User: A phenylalanine near the end of a helix in bacterial 4-oxalocrotonate tautomerase sits among several side chains of a 64-residue minibinder. What does this site ask of a binder?

The target sequence is: MITCREPRQDDTHPAATSQRRTQTMPFVQIHMWEGRSVEQKRKLTQAITDAMVEFADAKPDGLHVAISEYSRENWARAGVLGIDRKDA

The starting binder is: QNEIIVVEYDPDKGVAIGFNEKGELVLQVPYKDSKAERNAQRIREAVEDILGKPVPARVEYANQ

Folding the sequences together gives this model.
Amino acid sequence: MITCREPRQDDTHPAATSQRRTQTMPFVQIHMWEGRSVEQKRKLTQAITDAMVEFADAKPDGLHVAISEYSRENWARAGVLGIDRKDA
Amino acid sequence: QNEIIVVEYDPDKGVAIGFNEKGELVLQVPYKDSKAERNAQRIREAVEDILGKPVPARVEYANQ
């Protein structure tokens, strides 16, 4: 079949082939408010890593876990920054 | 007061960790496995410590 497509292709995802090539660079992203201790973050990343090793066949040396921390002025919910909310 | 969004999964292996629409922390694993509950509780405890409030947690099975 001939498929002529418009060049505006932000919707052509590589998504289709869902089940192979699960190569290797599993990546976990965690988003949180700033201000937690290193120990709290260590405990969380270790617990997540252990689950990925156990159930997703992740190898620890290839698993990346990233923590993004935000001040209240850098995160919004419902269009309202954390700095603009009354005490939660 | 504090929110954590943990977004990671391996859909080809049926593993996911994150919050569902009810705000529960979910560990999804591919098959029923007695170790999954322990892993979910360890993640829950770490998240509760960070958030300073109770976090309900569940295990789900992708291929049951």

Reply: That residue is the target's Phe55. The binder also pairs its first strand with target Gln29 and His31, and lays its helix along the target's helix. The structures and effects on binding all come from computation, so they are plausible estimates and not measurements. Each mutant is compared with the parent sequence, meaning the best design up to that point.

User: What happens with aspartate in place of Ile50, in the binder's helix?

Reply: Predicted binding is greatly reduced. Ile50 rests against target Met32, Arg36, Gln40 and Leu44, and its backbone hydrogen-bonds to Arg36. The mutant has no reliable pose, perhaps because a short, charged side chain is costly to bury there.

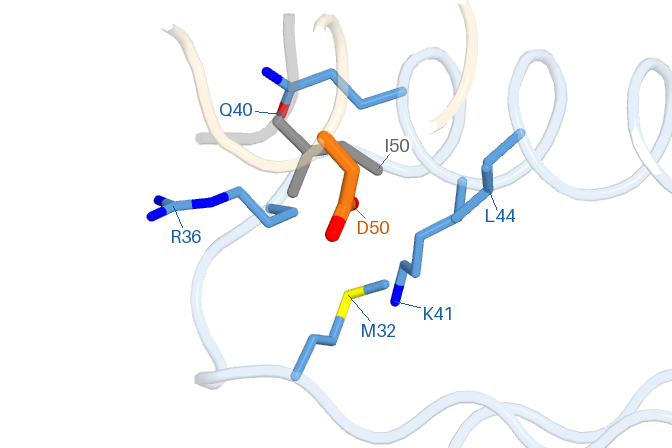
Aspartate (orange) in place of Ile50 (gray), overlaid on the earlier pose, with target Met32, Arg36, Gln40 and Leu44 in blue. Throughout, dashed lines are the polar contacts of just the one model drawn; the text goes by what most predictions agree on, which may be fewer bonds.

User: And arginine in place of Ile50?

Reply: This also ranks far worse, and it cannot be placed with confidence. Since both charges fare badly, the patch around target Met32 and Leu44 probably prefers a hydrophobic partner.

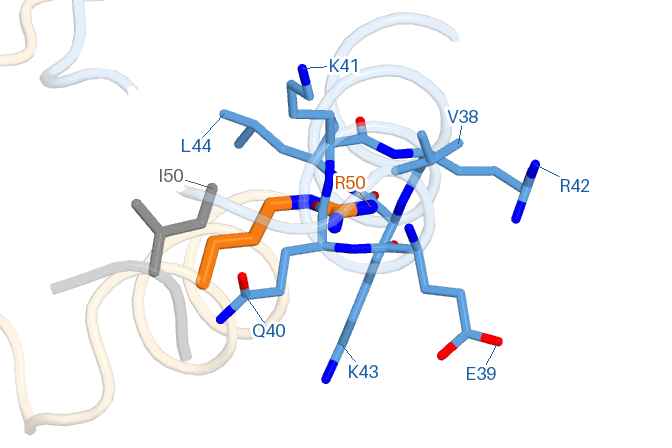
Arginine in place of Ile50, overlaid on the earlier pose near target Gln40, Lys43 and Leu44.

User: What about tyrosine in place of Asp49, next door?

Reply: Computed binding goes down. Asp49 hydrogen-bonds to target Gln40 through its backbone, which tyrosine could in principle do too. The mutant's pose is uncertain, so the contacts leave the loss unexplained.

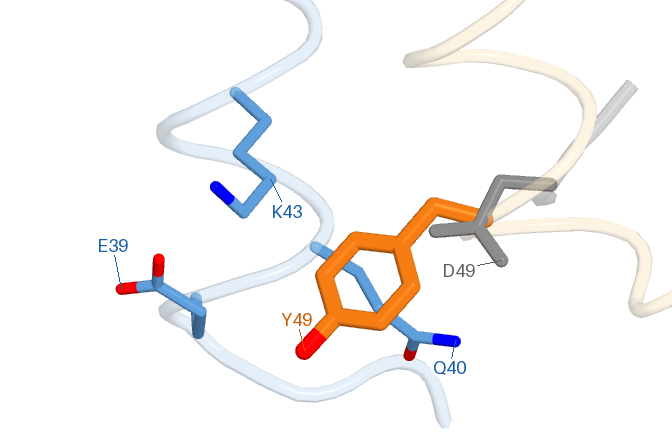
Tyrosine in place of Asp49, with target Glu39, Gln40 and Lys43.

User: How does glutamate in place of Asp12 fare?

Reply: It ranks about the same. Neither acid makes a lasting target contact from this loop. The pose shifts, with binder Tyr9 reaching target Met52 and binder Asn39 leaving target Ala51. The parent sequence keeps Asp12.

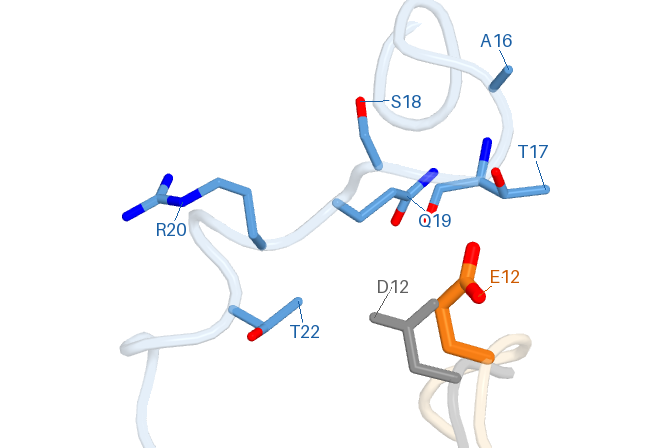
Glutamate in place of Asp12, with target Ser18, Gln19 and Arg20.

User: What does tryptophan in place of Lys35 do?

Reply: It reduces predicted binding. Lys35, in the binder's helix, lies against target Glu54 and forms a salt bridge with it. Tryptophan is bulky and cannot supply that charge pairing, which may be why no dependable pose emerges.

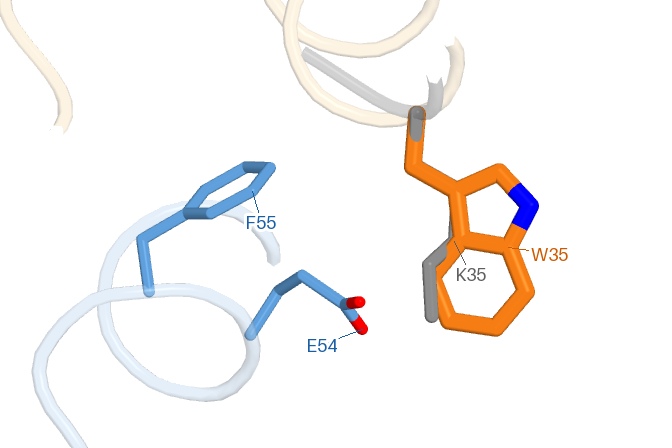
Tryptophan in place of Lys35, overlaid on the earlier pose beside target Glu54 and Phe55.

User: And glutamate in place of Lys35?

Reply: The mutant ranks worse. Glutamate only grazes target Glu54 and Phe55. Binder Ile17 gains contact with target Met52, but binder Lys13 loses its salt bridge to target Asp57. Both substitutions at position 35 remove the positive charge facing Glu54, suggesting that it is useful.

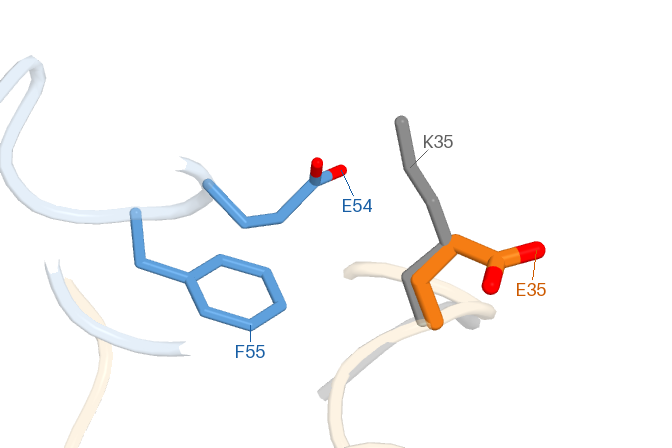
Glutamate in place of Lys35, with target Glu54 and Phe55.

User: What about leucine in place of Ile4, on the first strand?

Reply: Predicted binding is improved, and this becomes the parent sequence. Ile4 only brushes target Ile30, His31 and Met32, whereas leucine packs against target Trp75. Branching farther from the backbone may help it meet that ring. Binder Glu3 and Tyr9 also gain contacts with target Trp33 and Val28, respectively, although binder Lys13 loses its salt bridge.

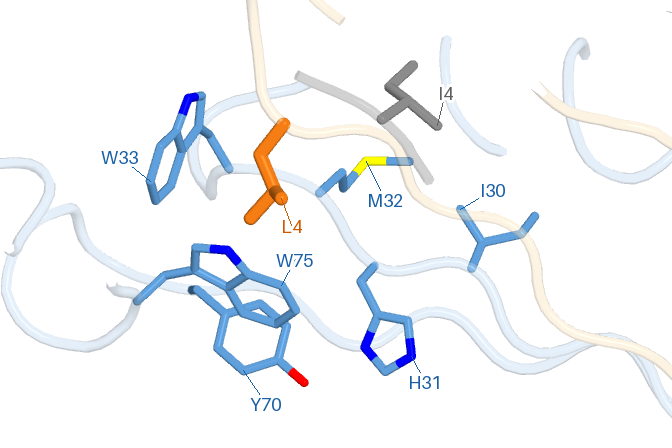
Leucine in place of Ile4, with target Ile30, His31, Met32 and Trp75.

User: How does glycine in place of Ala46 compare?

Reply: Computed binding goes down. Alanine's methyl group sits against target Lys43 and Leu44, which glycine hardly reaches. The pose shifts, bringing binder Ile43 onto target Ile48 but undoing the new contacts of binder Glu3 and Tyr9. Lost packing and glycine's tendency to loosen a helix could both contribute.

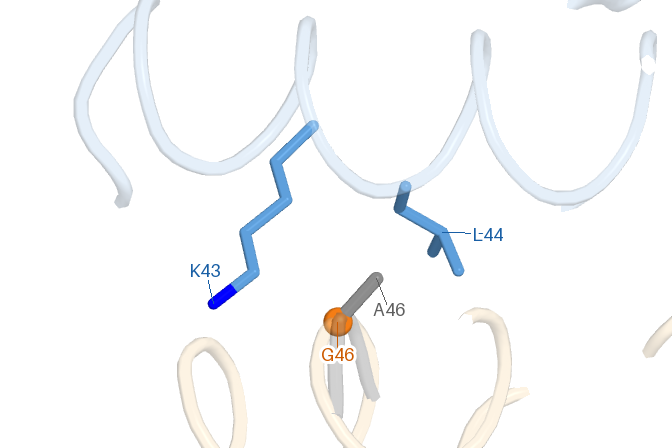
Glycine in place of Ala46 near target Lys43 and Leu44, with the old binder overlaid on the new pose.

User: What follows from leucine in place of Asp33?

Reply: It ranks worse. The binder's Asp33 touches target Phe55 from a loop and lies near the like charge of target Glu54. Leucine keeps the ring contact and removes the repulsion, so the contacts do not account for the decline.

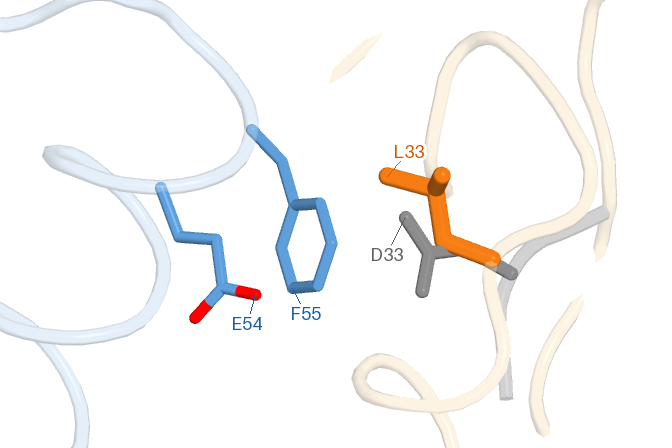
Leucine in place of Asp33, with target Glu54 and Phe55.

User: And tyrosine in place of Val15, in another loop?

Reply: Computed binding goes down sharply. Valine nestles against target Met52, Phe55 and Ala56. Tyrosine still touches the latter two and hydrogen-bonds to their backbone, but loses Met52. Binder Asn39 also gains a hydrogen bond to target Glu54, and binder Asp33 no longer sits near that acid. A compact hydrophobic fit seems to matter more than these polar gains.

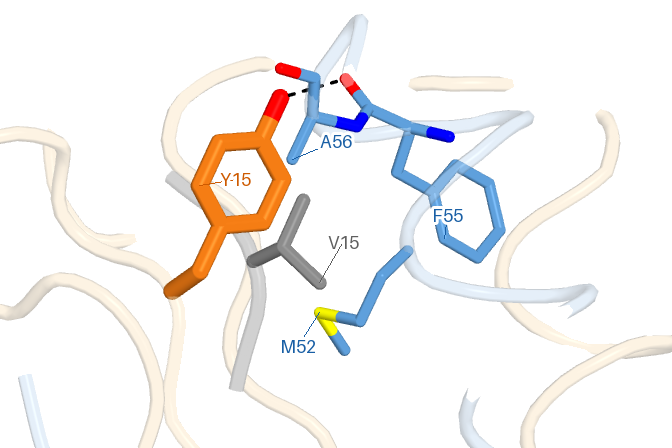
Tyrosine in place of Val15, with target Met52, Phe55 and Ala56.

User: What about threonine in place of Val6?

Reply: Predicted binding is essentially unchanged, so valine stays. Packing against target His31 gives way to a hydrogen bond between the two backbones. Threonine shares valine's branched shape and suits strands, which may explain the tolerance.

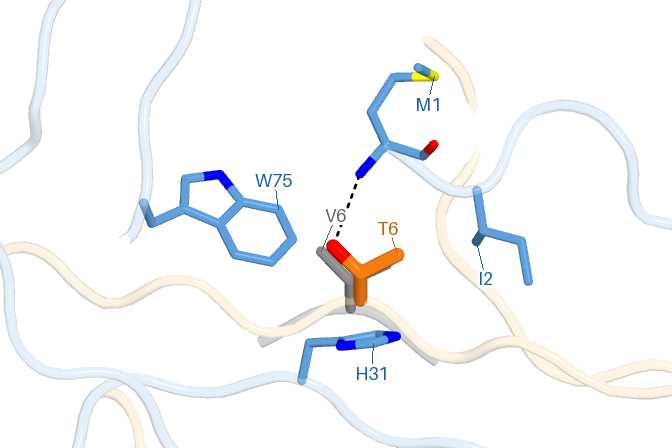
Threonine in place of Val6, with target His31 and Trp75.

User: How does tyrosine in place of Ile5 rank?

Reply: About level with the parent sequence, where Ile5 only skims target His31 and Met32. Tyrosine pairs with the His31 backbone and packs against target His31 and Trp75. In the shifted pose, binder Glu3 forms a salt bridge with target Arg77, but binder Leu4 loses Trp75. Such gains and losses may cancel, and the substitution is not kept.

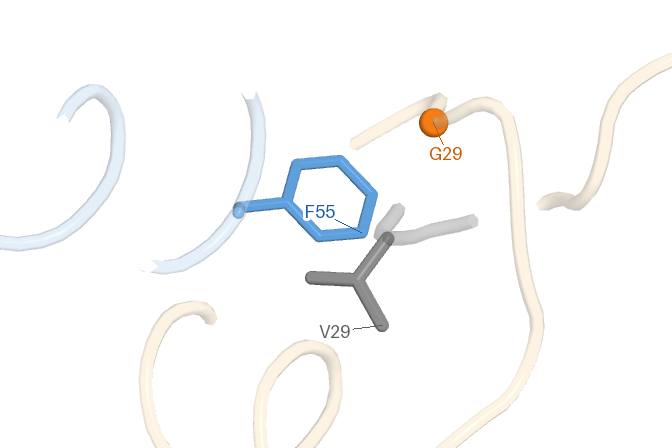
Tyrosine in place of Ile5, with target His31, Met32 and Trp75.

User: What happens with lysine in place of Leu4?

Reply: The mutant ranks far worse. Lysine retains contact with target Trp75, adds target Trp33 and makes a backbone hydrogen bond with target Met32. However, it brings a positive charge close to target Arg77, and binder Glu3 loses Trp33. Charge repulsion plausibly outweighs the added contacts.

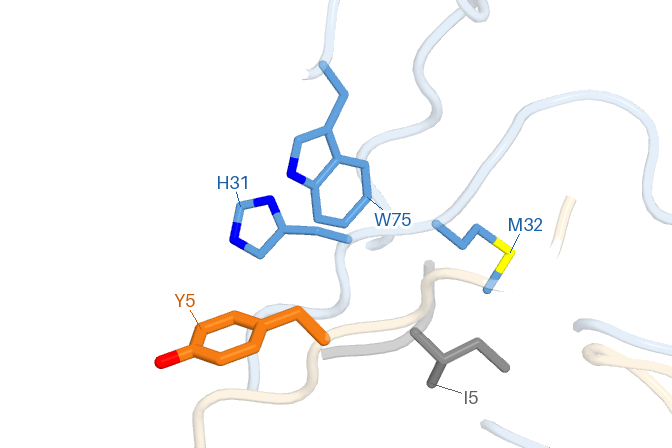
Lysine in place of Leu4, with target Met32, Trp33, Trp75 and Arg77.

User: And asparagine in place of Asp33?

Reply: Computed binding holds steady, and Asp33 stays. Like leucine, asparagine keeps the contact with target Phe55 and removes the charge near target Glu54. Neither ranks better, so that repulsion probably costs little, and the difference between them suggests that this loop prefers a small polar residue.

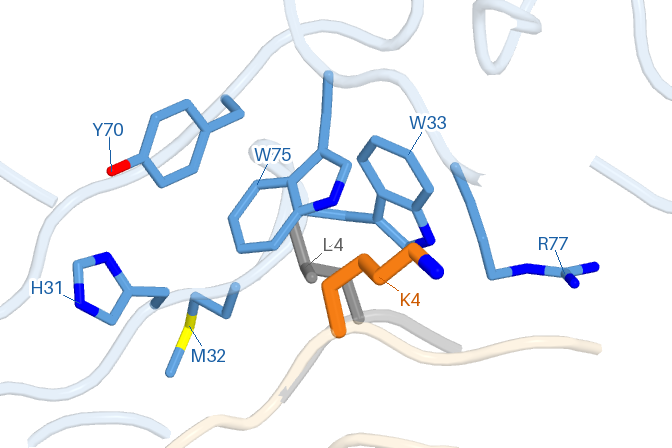
Asparagine in place of Asp33, with target Glu54 and Phe55.

User: What about histidine in place of Ile5?

Reply: Predicted binding is about the same, so Ile5 remains. Much like tyrosine, histidine replaces a glancing contact with backbone pairing to target His31 and packing against target His31 and Trp75. The pose moves and binder Val7 pairs with target Gln29, while binder Leu4 again loses Trp75. A ring here appears to trade one set of contacts for another.

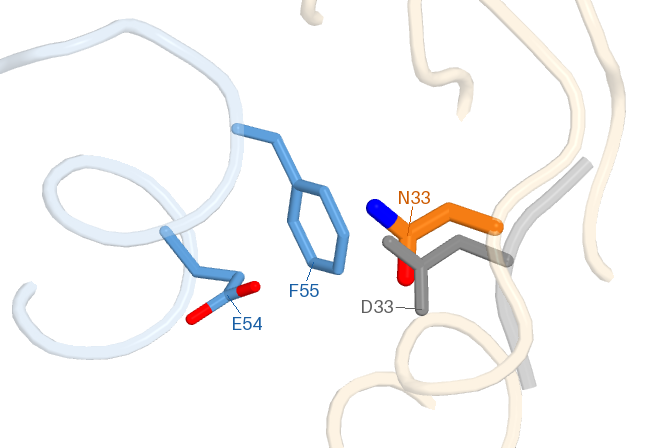
Histidine in place of Ile5, with target His31, Met32 and Trp75.

User: What does histidine in place of Asn39 do?

Reply: Computed binding goes up, making this the new parent sequence. From the binder's helix, asparagine touches target Ala51 and Phe55. Histidine keeps both and also reaches target Asp50 and Glu54, so its ring probably covers this helical face more fully. Elsewhere, binder Asn2 gains contact with target Asp87.

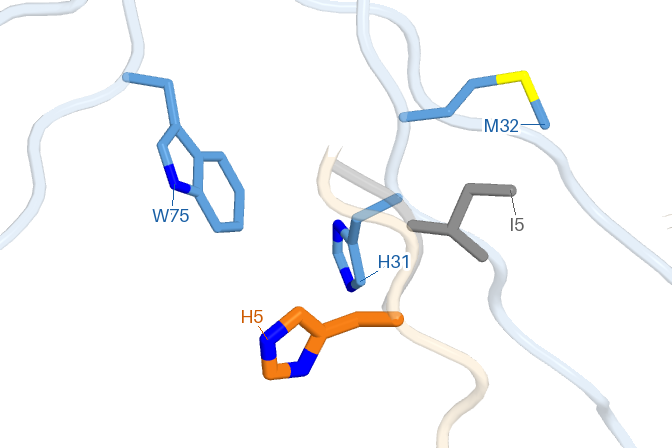
Histidine in place of Asn39, with target Asp50, Ala51, Glu54 and Phe55.

User: And tryptophan in place of Asn2?

Reply: The ranking hardly moves, and Asn2 is retained. In the binder's opening loop, asparagine touches and hydrogen-bonds to target Asp87. Tryptophan, in a shifted pose, makes a backbone hydrogen bond to target Trp33 and spreads over target Trp33, Trp75, Ala76, Arg77 and Arg85. Why the broader contact brings no predicted benefit is unclear.

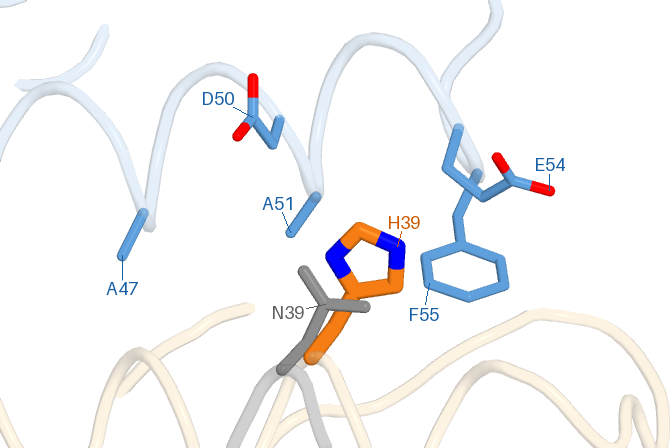
Tryptophan in place of Asn2, with target Trp33, Trp75, Arg77 and Arg85.

User: How does isoleucine in place of Val6 fare?

Reply: It ranks better and is carried forward. Valine in this parent sequence packs against target His31 and pairs with its backbone, while isoleucine only lightly touches target Val28, Gln29, Ile30 and Ile48. The pose shifts so that binder Asn2 and Glu3 hydrogen-bond to the backbone of target Trp33. Meanwhile Asn2 leaves target Asp87, and binder Leu4 leaves target Trp33 and Trp75. The gain may come from reseating the strand, since isoleucine's own contacts do not explain it.

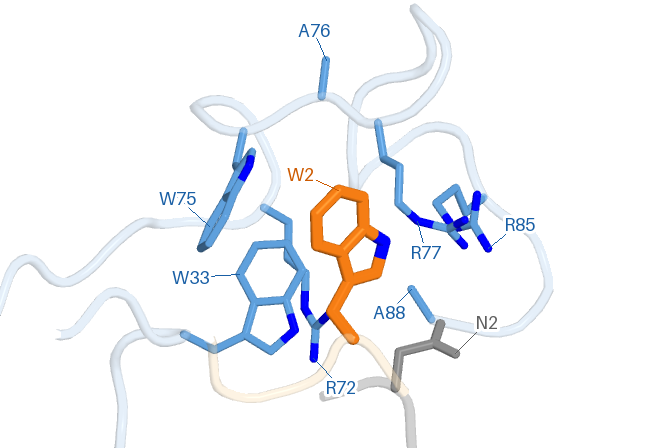
Isoleucine in place of Val6, with target Val28, Gln29, Ile30, His31 and Ile48.

User: Which design ranks best overall?

Reply: The one combining leucine in place of Ile4, isoleucine in place of Val6 and histidine in place of Asn39. It ranks far better than the start, and its interface is predicted with confidence.

Its sequence is: QNELIIVEYDPDKGVAIGFNEKGELVLQVPYKDSKAERHAQRIREAVEDILGKPVPARVEYANQ

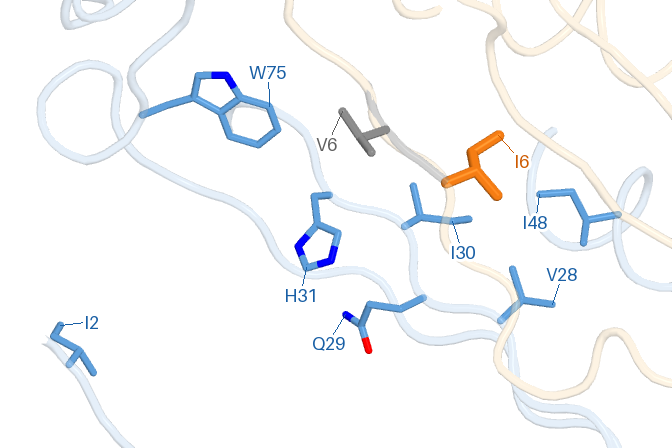

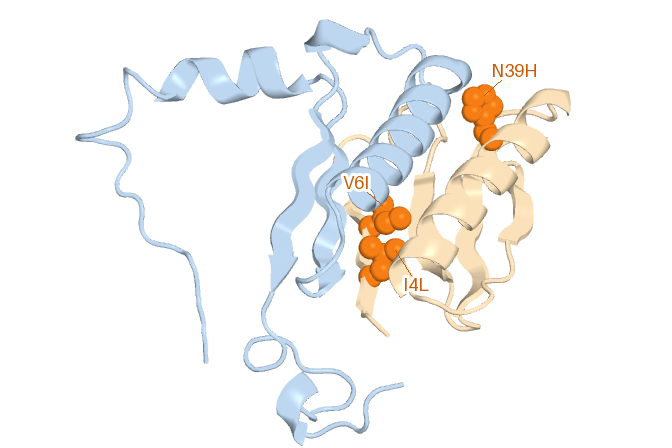

The whole complex, with the target pale blue, the binder pale orange and the substituted side chains Leu4, Ile6 and His39 as orange spheres.

User: So what does this target want from a binder?

Reply: The predictions favor a strand that pairs along the target's own, with binder positions 3, 5, 7 and 9 bonding to the backbone of target Trp33, His31, Gln29 and Phe27. Between them, leucine is favored at position 4 and isoleucine at 6, while position 5 tolerates rings.

Around target Phe55, they favor compact hydrophobic side chains at binder positions 15 and 29, a small polar residue at 33, histidine at 39, and lysine at 35 to pair with target Glu54. Farther along the binder's helix, alanine at 46 and isoleucine at 50 cover target Leu44.

They disfavor either charge at binder position 50, a positive charge at 4 near target Arg77, glycine at 29 or 46, leucine at 33, and large aromatic residues at 15, 35 or 49.